A tyrosine on one helix of the sex-regulated protein janus-B, from the obscura group, lies at the heart of the site examined here. A second tyrosine and several charged residues share its helix, with a strand and a lysine-bearing loop nearby. The binder is a nanobody, numbered sequentially along its chain.

Target sequence: MKILNYFSSIGQCAKPILRTYTSPAADLLKLPRVDIKEGKLRYLLLSVYIHGETKHARTVVRGWNTDSHDDIYYKNVRAMEKLGLCTKCLGGGKMDNDESARKIKIHGSCKTFGAANHHKTKEILLSSSKYKNFNITVKK

Starting nanobody: QVQLVESGGGLVQAEGSLRLSCLVSGDTFSSAVLGWYRQAPGKQREFVARIFSKGKTYYADSVRGRFTISKDNSKKTLYLQMGSLQPEDTAVYYCRLEHRIDYWGQGTQVTVSS

Modelled complex:
């Protein structure tokens, strides 16, 4: 299986992929809106888009237990750039994700990028099938 | 206000080397995420390399092993050492500073002749 170079429209990110290819637009639509672990974690709110085309950005929530928000940014940006997608960090914070109690507490901030809009994060979590029935609270 | 000024671009032969510099004003340099991007004529801007505030680096697959990103906090300068240059590396190279606000430089041209 071998696919030629592909370019999206002018002003957007395009990456030649010599082995297999999906379009950046298709990959953007396939991104999970939420990918977080259970327990006490750090999280980032990320805007993912095709370079130069922020009007169709997809906002996603990513997080796990780590000592630094930079780890979360690094892993996710690397994954997105491999797909030909840009990432802008919209801030971060912390979560206490107790899946057995179906409760999430969202709070805090990210040192590098500041506090995310935690109410937007709650909205995204509640839109997902896994977390739609959780009691999700935002602390300042 | 943060300003980023790239330098070190130019014309170089294939297999040659260049070092790009990006001088950054302001106080956020050491705590920011810094990166290089490039844009070839008729193509979209693409990621090249990134360095996090504590020094971890990340590279696009197309440049891994050939390019090295580094920084000097005391000089507030970001570097891109480019080796084994090929004609497809021809582009305008931009530095980016990410903190609470993103800043971009105006770019420096790199042209690799065959």
């Amino acid at each position: 299986m071998k696919i030629l170079n592909y370019f999206s429209s002018i002003g957007q990110c395009a990456k030649p992929i010599l082995r297999t290819y999906t379009s950046p637009a298709a990959d953007l639509l396939k991104l999970p809106r939420v990918d977080i672990k259970e327990g006490k974690l750090r999280y980032l709110l990320l805007s993912v888009y095709i370079h130069g085309e922020t009007k169709h950005a997809r906002t996603v929530v990513r997080g796990w237990n780590t000592d630094s928000h930079d780890d979360i940014y690094y892993k996710n940006v690397r994954a997105m750039e491999k797909l030909g997608l840009c990432t802008k960090c919209l801030g971060g914070g912390k979560m206490d994700n107790d899946e057995s109690a179906r409760k999430i507490k969202i709070h805090g901030s990210c040192k590098t990028f500041g506090a995310a809009n935690h109410h937007k994060t709650k909205e995204i979590l509640l839109s997902s099938s896994k977390y739609k029935n959780f009691n999700i609270t935002v602390k300042k | 206000q943060v300003q980023l000024v790239e330098s070190g671009g130019g014309l170089v032969q294939a297999e040659g080397s260049l070092r790009l510099s990006c001088l950054v004003s302001g106080d956020t340099f050491s705590s920011a995420v810094l990166g290089w991007y490039r844009q070839a004529p008729g193509k979209q801007r693409e990621f090249v390399a990134r360095i996090f505030s504590k020094g971890k680096t990340y590279y696009a697959d197309s440049v891994r092993g050939r390019f090295t990103i580094s920084k000097d906090n005391s000089k507030k300068t970001l570097y891109l050492q480019m080796g084994s240059l090929q004609p497809e590396d021809t582009a305008v190279y931009y530095c980016r500073l990410e903190h609470r606000i993103d800043y971009w430089g105006q770019g420096t041209q790199v042209t690799v002749s065959s």

All structures and changes in binding described here come from computation, not experiment.

At the start, the nanobody's CDR2 covers the target helix. Its Phe52 rests against the target's Asp70, Tyr73 and Tyr74, its Tyr58 meets Tyr74 and Arg78, and its Arg50 forms a salt bridge with Glu81. From CDR3, Glu98 hydrogen bonds to the target's Tyr73.

## Design 1: T57R

T57R is predicted to be tolerated, ranking about level with the starting design. Thr57 in CDR2 only grazes the target's Tyr74, and the arginine finds no lasting partner, so its charge probably has little to act on. Thr57 stays.

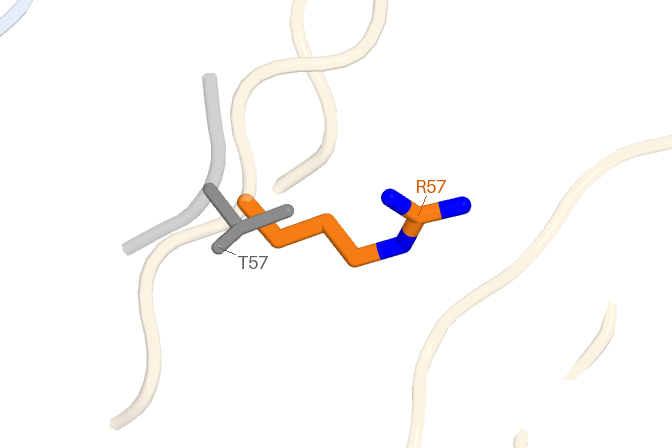
T57R, with no target residue near enough to draw; in the close-ups the old side chain is gray, the new one orange and target residues blue. Here and below, any dashes link polar atoms that lie close in one sampled model; the description keeps to bonds found in a majority of the models.

## Design 2: Y58R

Y58R ranks worse than the start and is dropped. Tyr58 in CDR2 lies against the target's Tyr74 and Arg78, whereas the arginine variant cannot be placed reliably. Replacing a ring with a positive charge next to Arg78 plausibly causes repulsion.

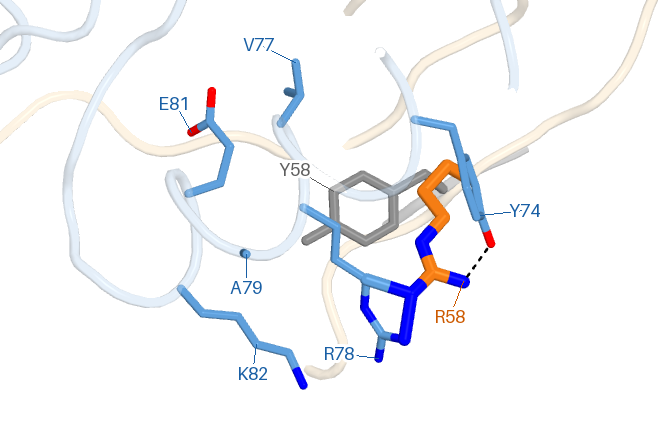
Y58R beside target residues Tyr74, Val77, Arg78 and Glu81.

## Design 3: I101G

I101G is expected to help, and it becomes the best design so far. Neither isoleucine nor glycine at this CDR3 position touches the target consistently, so contacts do not explain the gain. Glycine may let the loop adopt a more suitable shape.

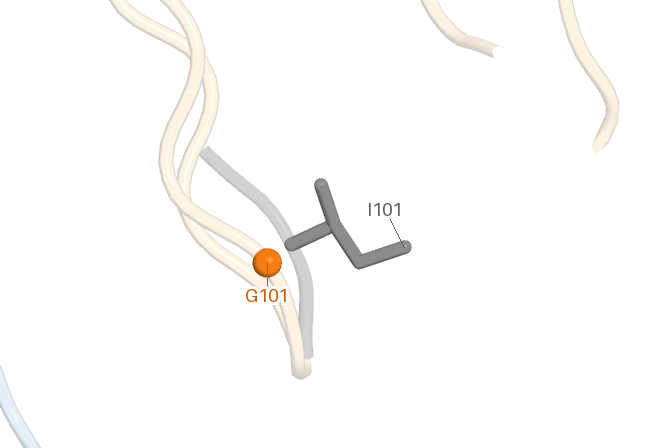
I101G, with no target residue within drawing range.

## Design 4: F52S

F52S leaves the ranking essentially unchanged and is not adopted. In the best design so far, Phe52 of CDR2 leans on the target's Asp70 and Tyr73, while the small serine touches Tyr74 instead. The aromatic ring appears to be dispensable.

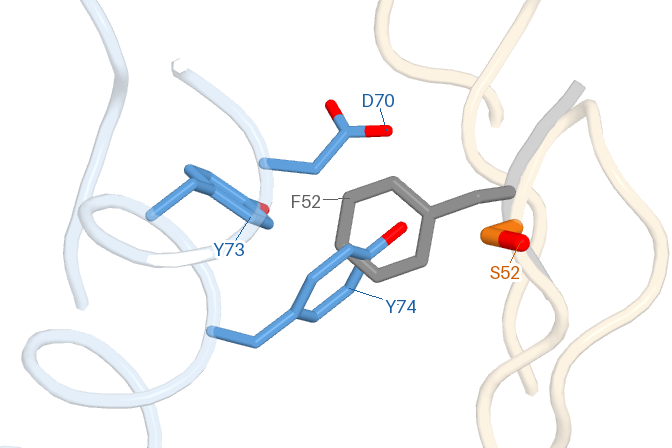
F52S with the target's Asp70, Tyr73 and Tyr74.

## Design 5: F52D

F52D is predicted to be severely damaging and is discarded. Phenylalanine's contacts with the target's Asp70 and Tyr73 give way to an uncertain binding mode. Since serine is tolerated, losing the ring is unlikely to be the whole cause. A negative charge next to Asp70 is the likelier problem.

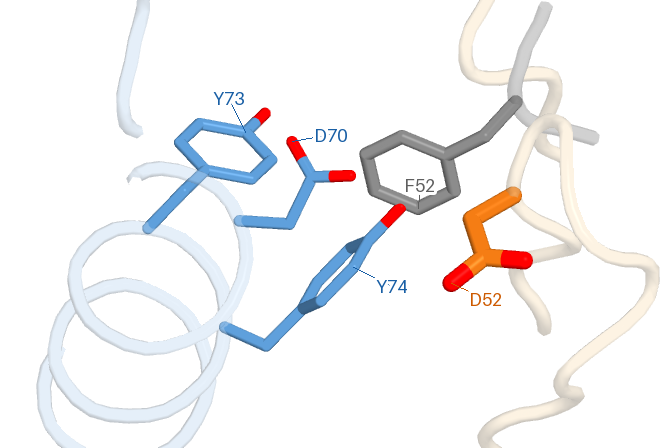
F52D near Asp70, Tyr73 and Tyr74 of the target.

## Design 6: R100W

R100W ranks far worse, so Arg100 remains. This CDR3 arginine brushes the target loop from Lys111 to Gly114, and with tryptophan no dependable complex emerges. A rigid, bulky ring may not fit where a flexible side chain does, though such light contacts leave the cause unclear.

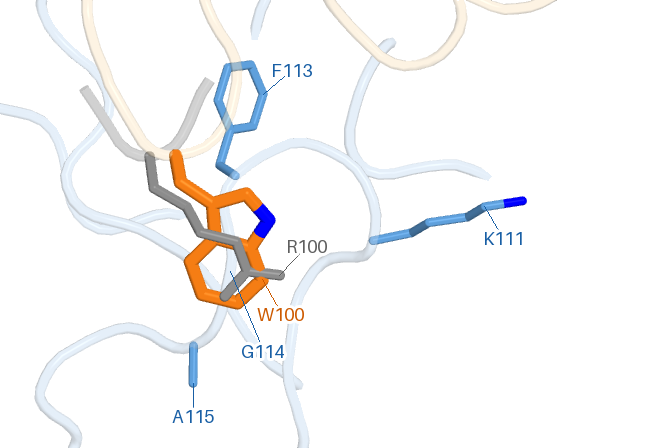
R100W next to the target's Lys111, Phe113, Gly114 and Ala115.

## Design 7: S31G + Y58W + D102F

Together, S31G + Y58W + D102F are expected to hurt, and none is kept. Gly31 in CDR1 skims the target's Thr112 as serine does. Trp58 reaches the target's Arg78 as well as Tyr74, the one residue Tyr58 touches in the best design so far. Phe102 in CDR3 takes over aspartate's contact with the target's Lys88, but has no charge to complement it.

The nanobody also shifts. Its Ser53 gains a hydrogen bond to Asp70 and its Glu98 meets Phe113, while its framework Arg45 leaves His51. No single mutation can be blamed.

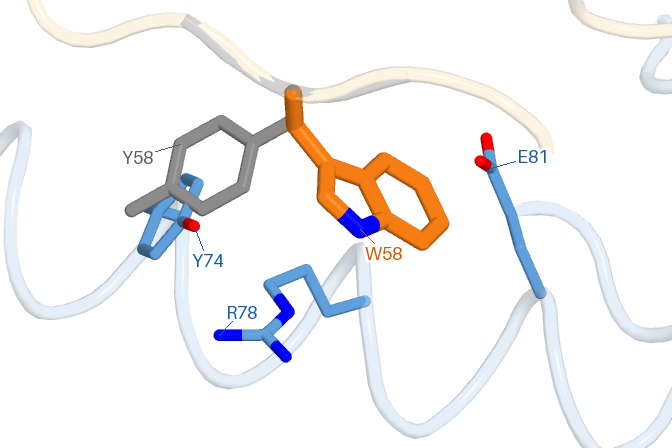
Y58W with target residues Tyr74, Arg78 and Glu81, the old binder overlaid on the new pose.

## Design 8: D102E

D102E ranks below the best design so far and is set aside. The longer acid still lies against the target's Lys88 and adds a hydrogen bond to its Tyr49. The nanobody's Glu98 also picks up the target's Phe113 and a hydrogen bond to the Cys89 backbone. These gains do not explain the decline, a reminder that more contacts need not mean better predicted binding.

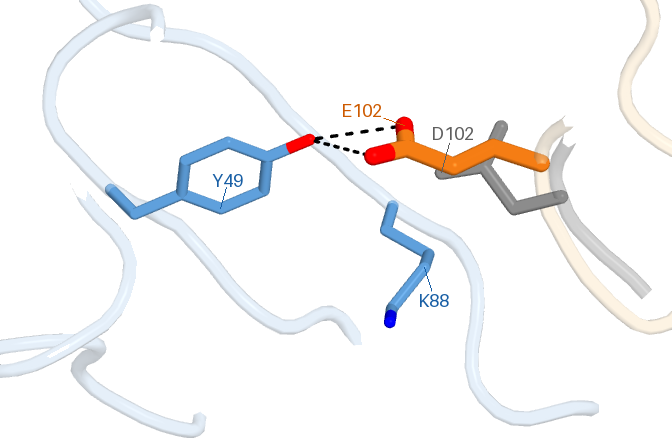
D102E alongside the target's Tyr49 and Lys88.

## Design 9: Y58D + D102E

The pair Y58D + D102E is predicted to be damaging and is not retained. Asp58 keeps tyrosine's contact with the target's Tyr74 and forms a salt bridge with Arg78, while Glu102 and Glu98 repeat the contacts of the previous design. Because D102E ranks worse alone, Asp58 is not necessarily at fault, but its salt bridge does not rescue the pair.

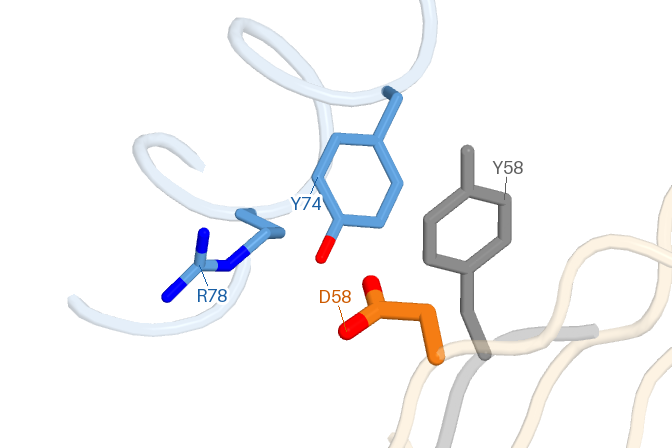
Y58D with Tyr74 and Arg78 of the target.

## Design 10: F52N

F52N is expected to hurt, so Phe52 stays. Like serine, asparagine trades the target's Asp70 and Tyr73 for Tyr74, so the contacts alone cannot say why it fares worse. Its larger polar group may be harder to accommodate against the tyrosine rings.

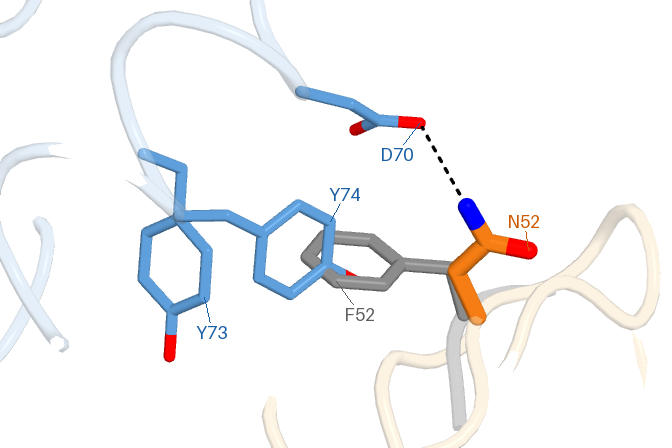
F52N facing target residues Asp70, Tyr73 and Tyr74.

## Design 11: F52L + H99V + D102Q

F52L + H99V + D102Q ranks much worse and is abandoned. Beforehand, Phe52 contacts the target's Asp70 and Tyr73, His99 in CDR3 lightly touches its Thr112 and Phe113, and Asp102 meets its Lys88. Afterwards, the nanobody's placement is too uncertain to interpret. Two rings and a charge disappear at once, and their effects cannot be separated.

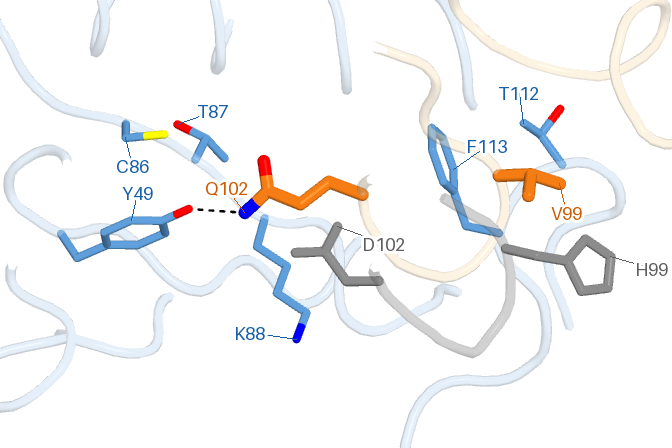
D102Q and H99V among target residues including Tyr49, Lys88, Thr112 and Phe113.

## Design 12: S53T + Y58H

S53T + Y58H is predicted to be advantageous, and both mutations join I101G in the best design so far. Ser53 in CDR2 has no stable partner, whereas Thr53 hydrogen bonds to the target's Asp70, perhaps because its methyl group helps orient the hydroxyl. His58 keeps the contact with the target's Tyr74 and adds Arg78, offering a compact, largely neutral ring.

The nanobody's Lys56 also settles against Tyr74, and its Arg100 against Gly114. Either mutation, or both, could be responsible for the improvement.

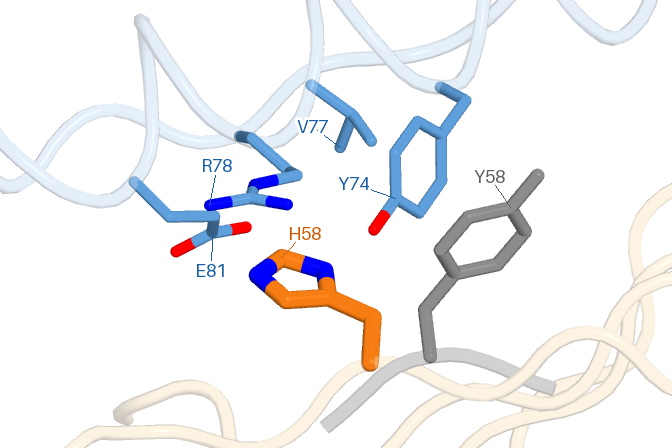
Y58H with the target's Tyr74, Val77, Arg78 and Glu81.

## Design 13: D102K

D102K is expected to hurt badly and goes no further. Asp102 sits against the target's Lys88, and the lysine variant yields no trustworthy arrangement. Repulsion between the two lysines is a reasonable inference, although the earlier glutamate result shows that charge is not all that matters here.

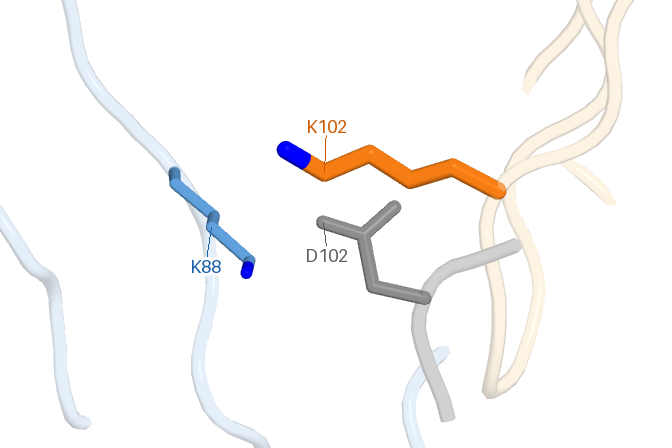
D102K beside the target's Lys88.

## Design 14: R50L + E98I

With R50L + E98I the ranking worsens, and both original residues stay. Leu50 in CDR2 still touches the target's Val77 but loses the salt bridge to Glu81. Ile98 in CDR3 still touches the target's Tyr73 but cannot hydrogen bond to it. Greasy contact seems a poor substitute for these polar interactions, though which loss matters more is unknown.

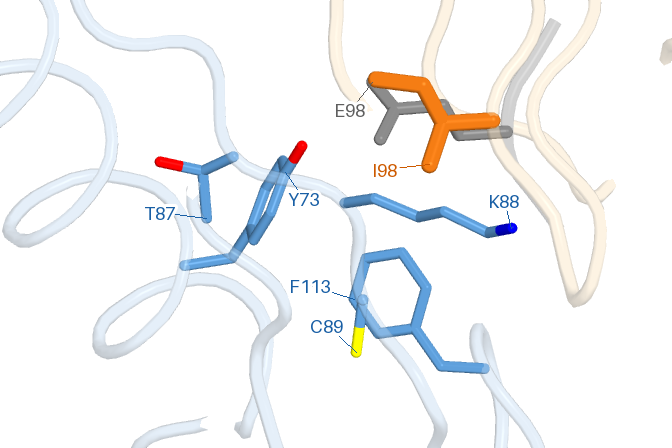
E98I with target residues Tyr73, Thr87, Lys88, Cys89 and Phe113.

## Design 15: S31D + H99Y + D102Y

S31D + H99Y + D102Y ranks better, and all three are carried forward. Where Ser31 only grazes the target's Thr112, Asp31 forms a salt bridge with Lys111 and hydrogen bonds to Thr112 through its own backbone. His99 touches Thr112 and bonds to its backbone, while Tyr99 covers both Lys111 and Thr112 and bonds to the Lys111 backbone. Tyr102 only skims the target's Tyr73, Thr87 and Lys88, loosening aspartate's contact with Lys88.

The nanobody repositions, bringing its Val33 onto Tyr73 and its Thr53 into fuller contact with Asp70. Its Phe47 leaves Glu81, its Arg50 leaves Val77, and its Arg96 loses a hydrogen bond to the Thr87 backbone. A closer grip on the Lys111 loop may outweigh these losses, but the credit belongs to the mutations as a set.

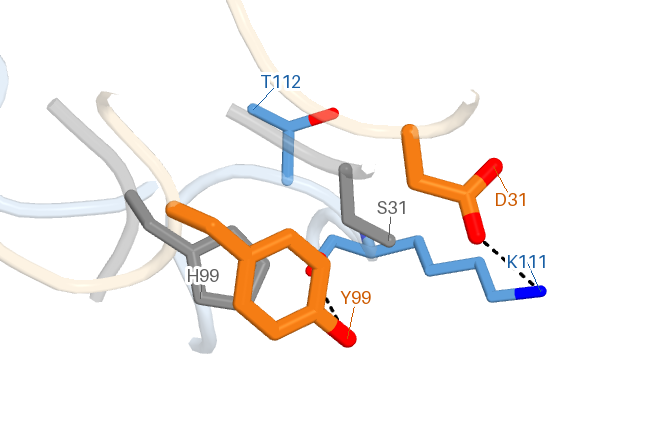
H99Y and S31D with the target's Lys111 and Thr112.

## What the target wants

The best design overall carries S31D + S53T + Y58H + H99Y + I101G + D102Y. It ranks far better than the start, and its interface is predicted with confidence.

Final nanobody: QVQLVESGGGLVQAEGSLRLSCLVSGDTFSDAVLGWYRQAPGKQREFVARIFTKGKTHYADSVRGRFTISKDNSKKTLYLQMGSLQPEDTAVYYCRLEYRGYYWGQGTQVTVSS

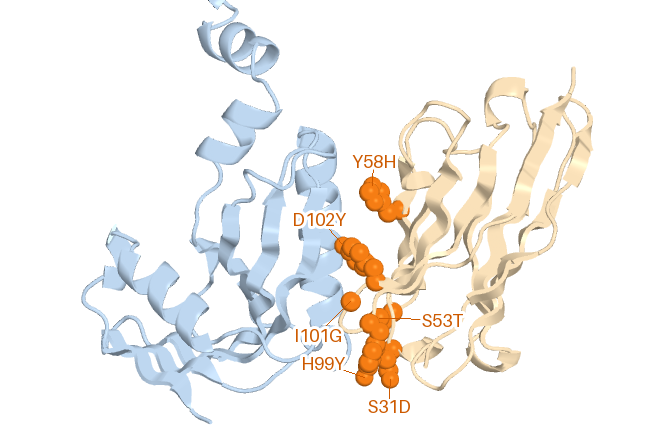
The final complex, with the target pale blue, the nanobody pale orange and side chains that differ from the start as orange spheres.

The predictions favor a binder that holds both the helix and the Lys111 loop. On the helix, the target's Tyr73 takes a hydrogen bond from Glu98 and nonpolar contact from Val33 and Phe52, while Tyr74 meets Phe52 and Lys56. The target's acids suit hydrogen-bond donors and positive charge: Thr53 and Lys54 engage Asp70, Lys54 pairs with Asp71, and His58 bonds to Glu81 while resting on Arg78.

At the loop, the favored nanobody has an acid at position 31 facing Lys111, with an aromatic residue at 99 and arginine at 100 bonding to the target backbone. Glycine is preferred to isoleucine at 101, the only improvement isolated by a single mutation.

The predictions argue against placing like charges together, as with nanobody Asp52 near the target's Asp70, Arg58 near Arg78 or Lys102 near Lys88. They also disfavor Asn52, Trp100 and Glu102 in the nanobody, and making its positions 50 and 98 both hydrophobic.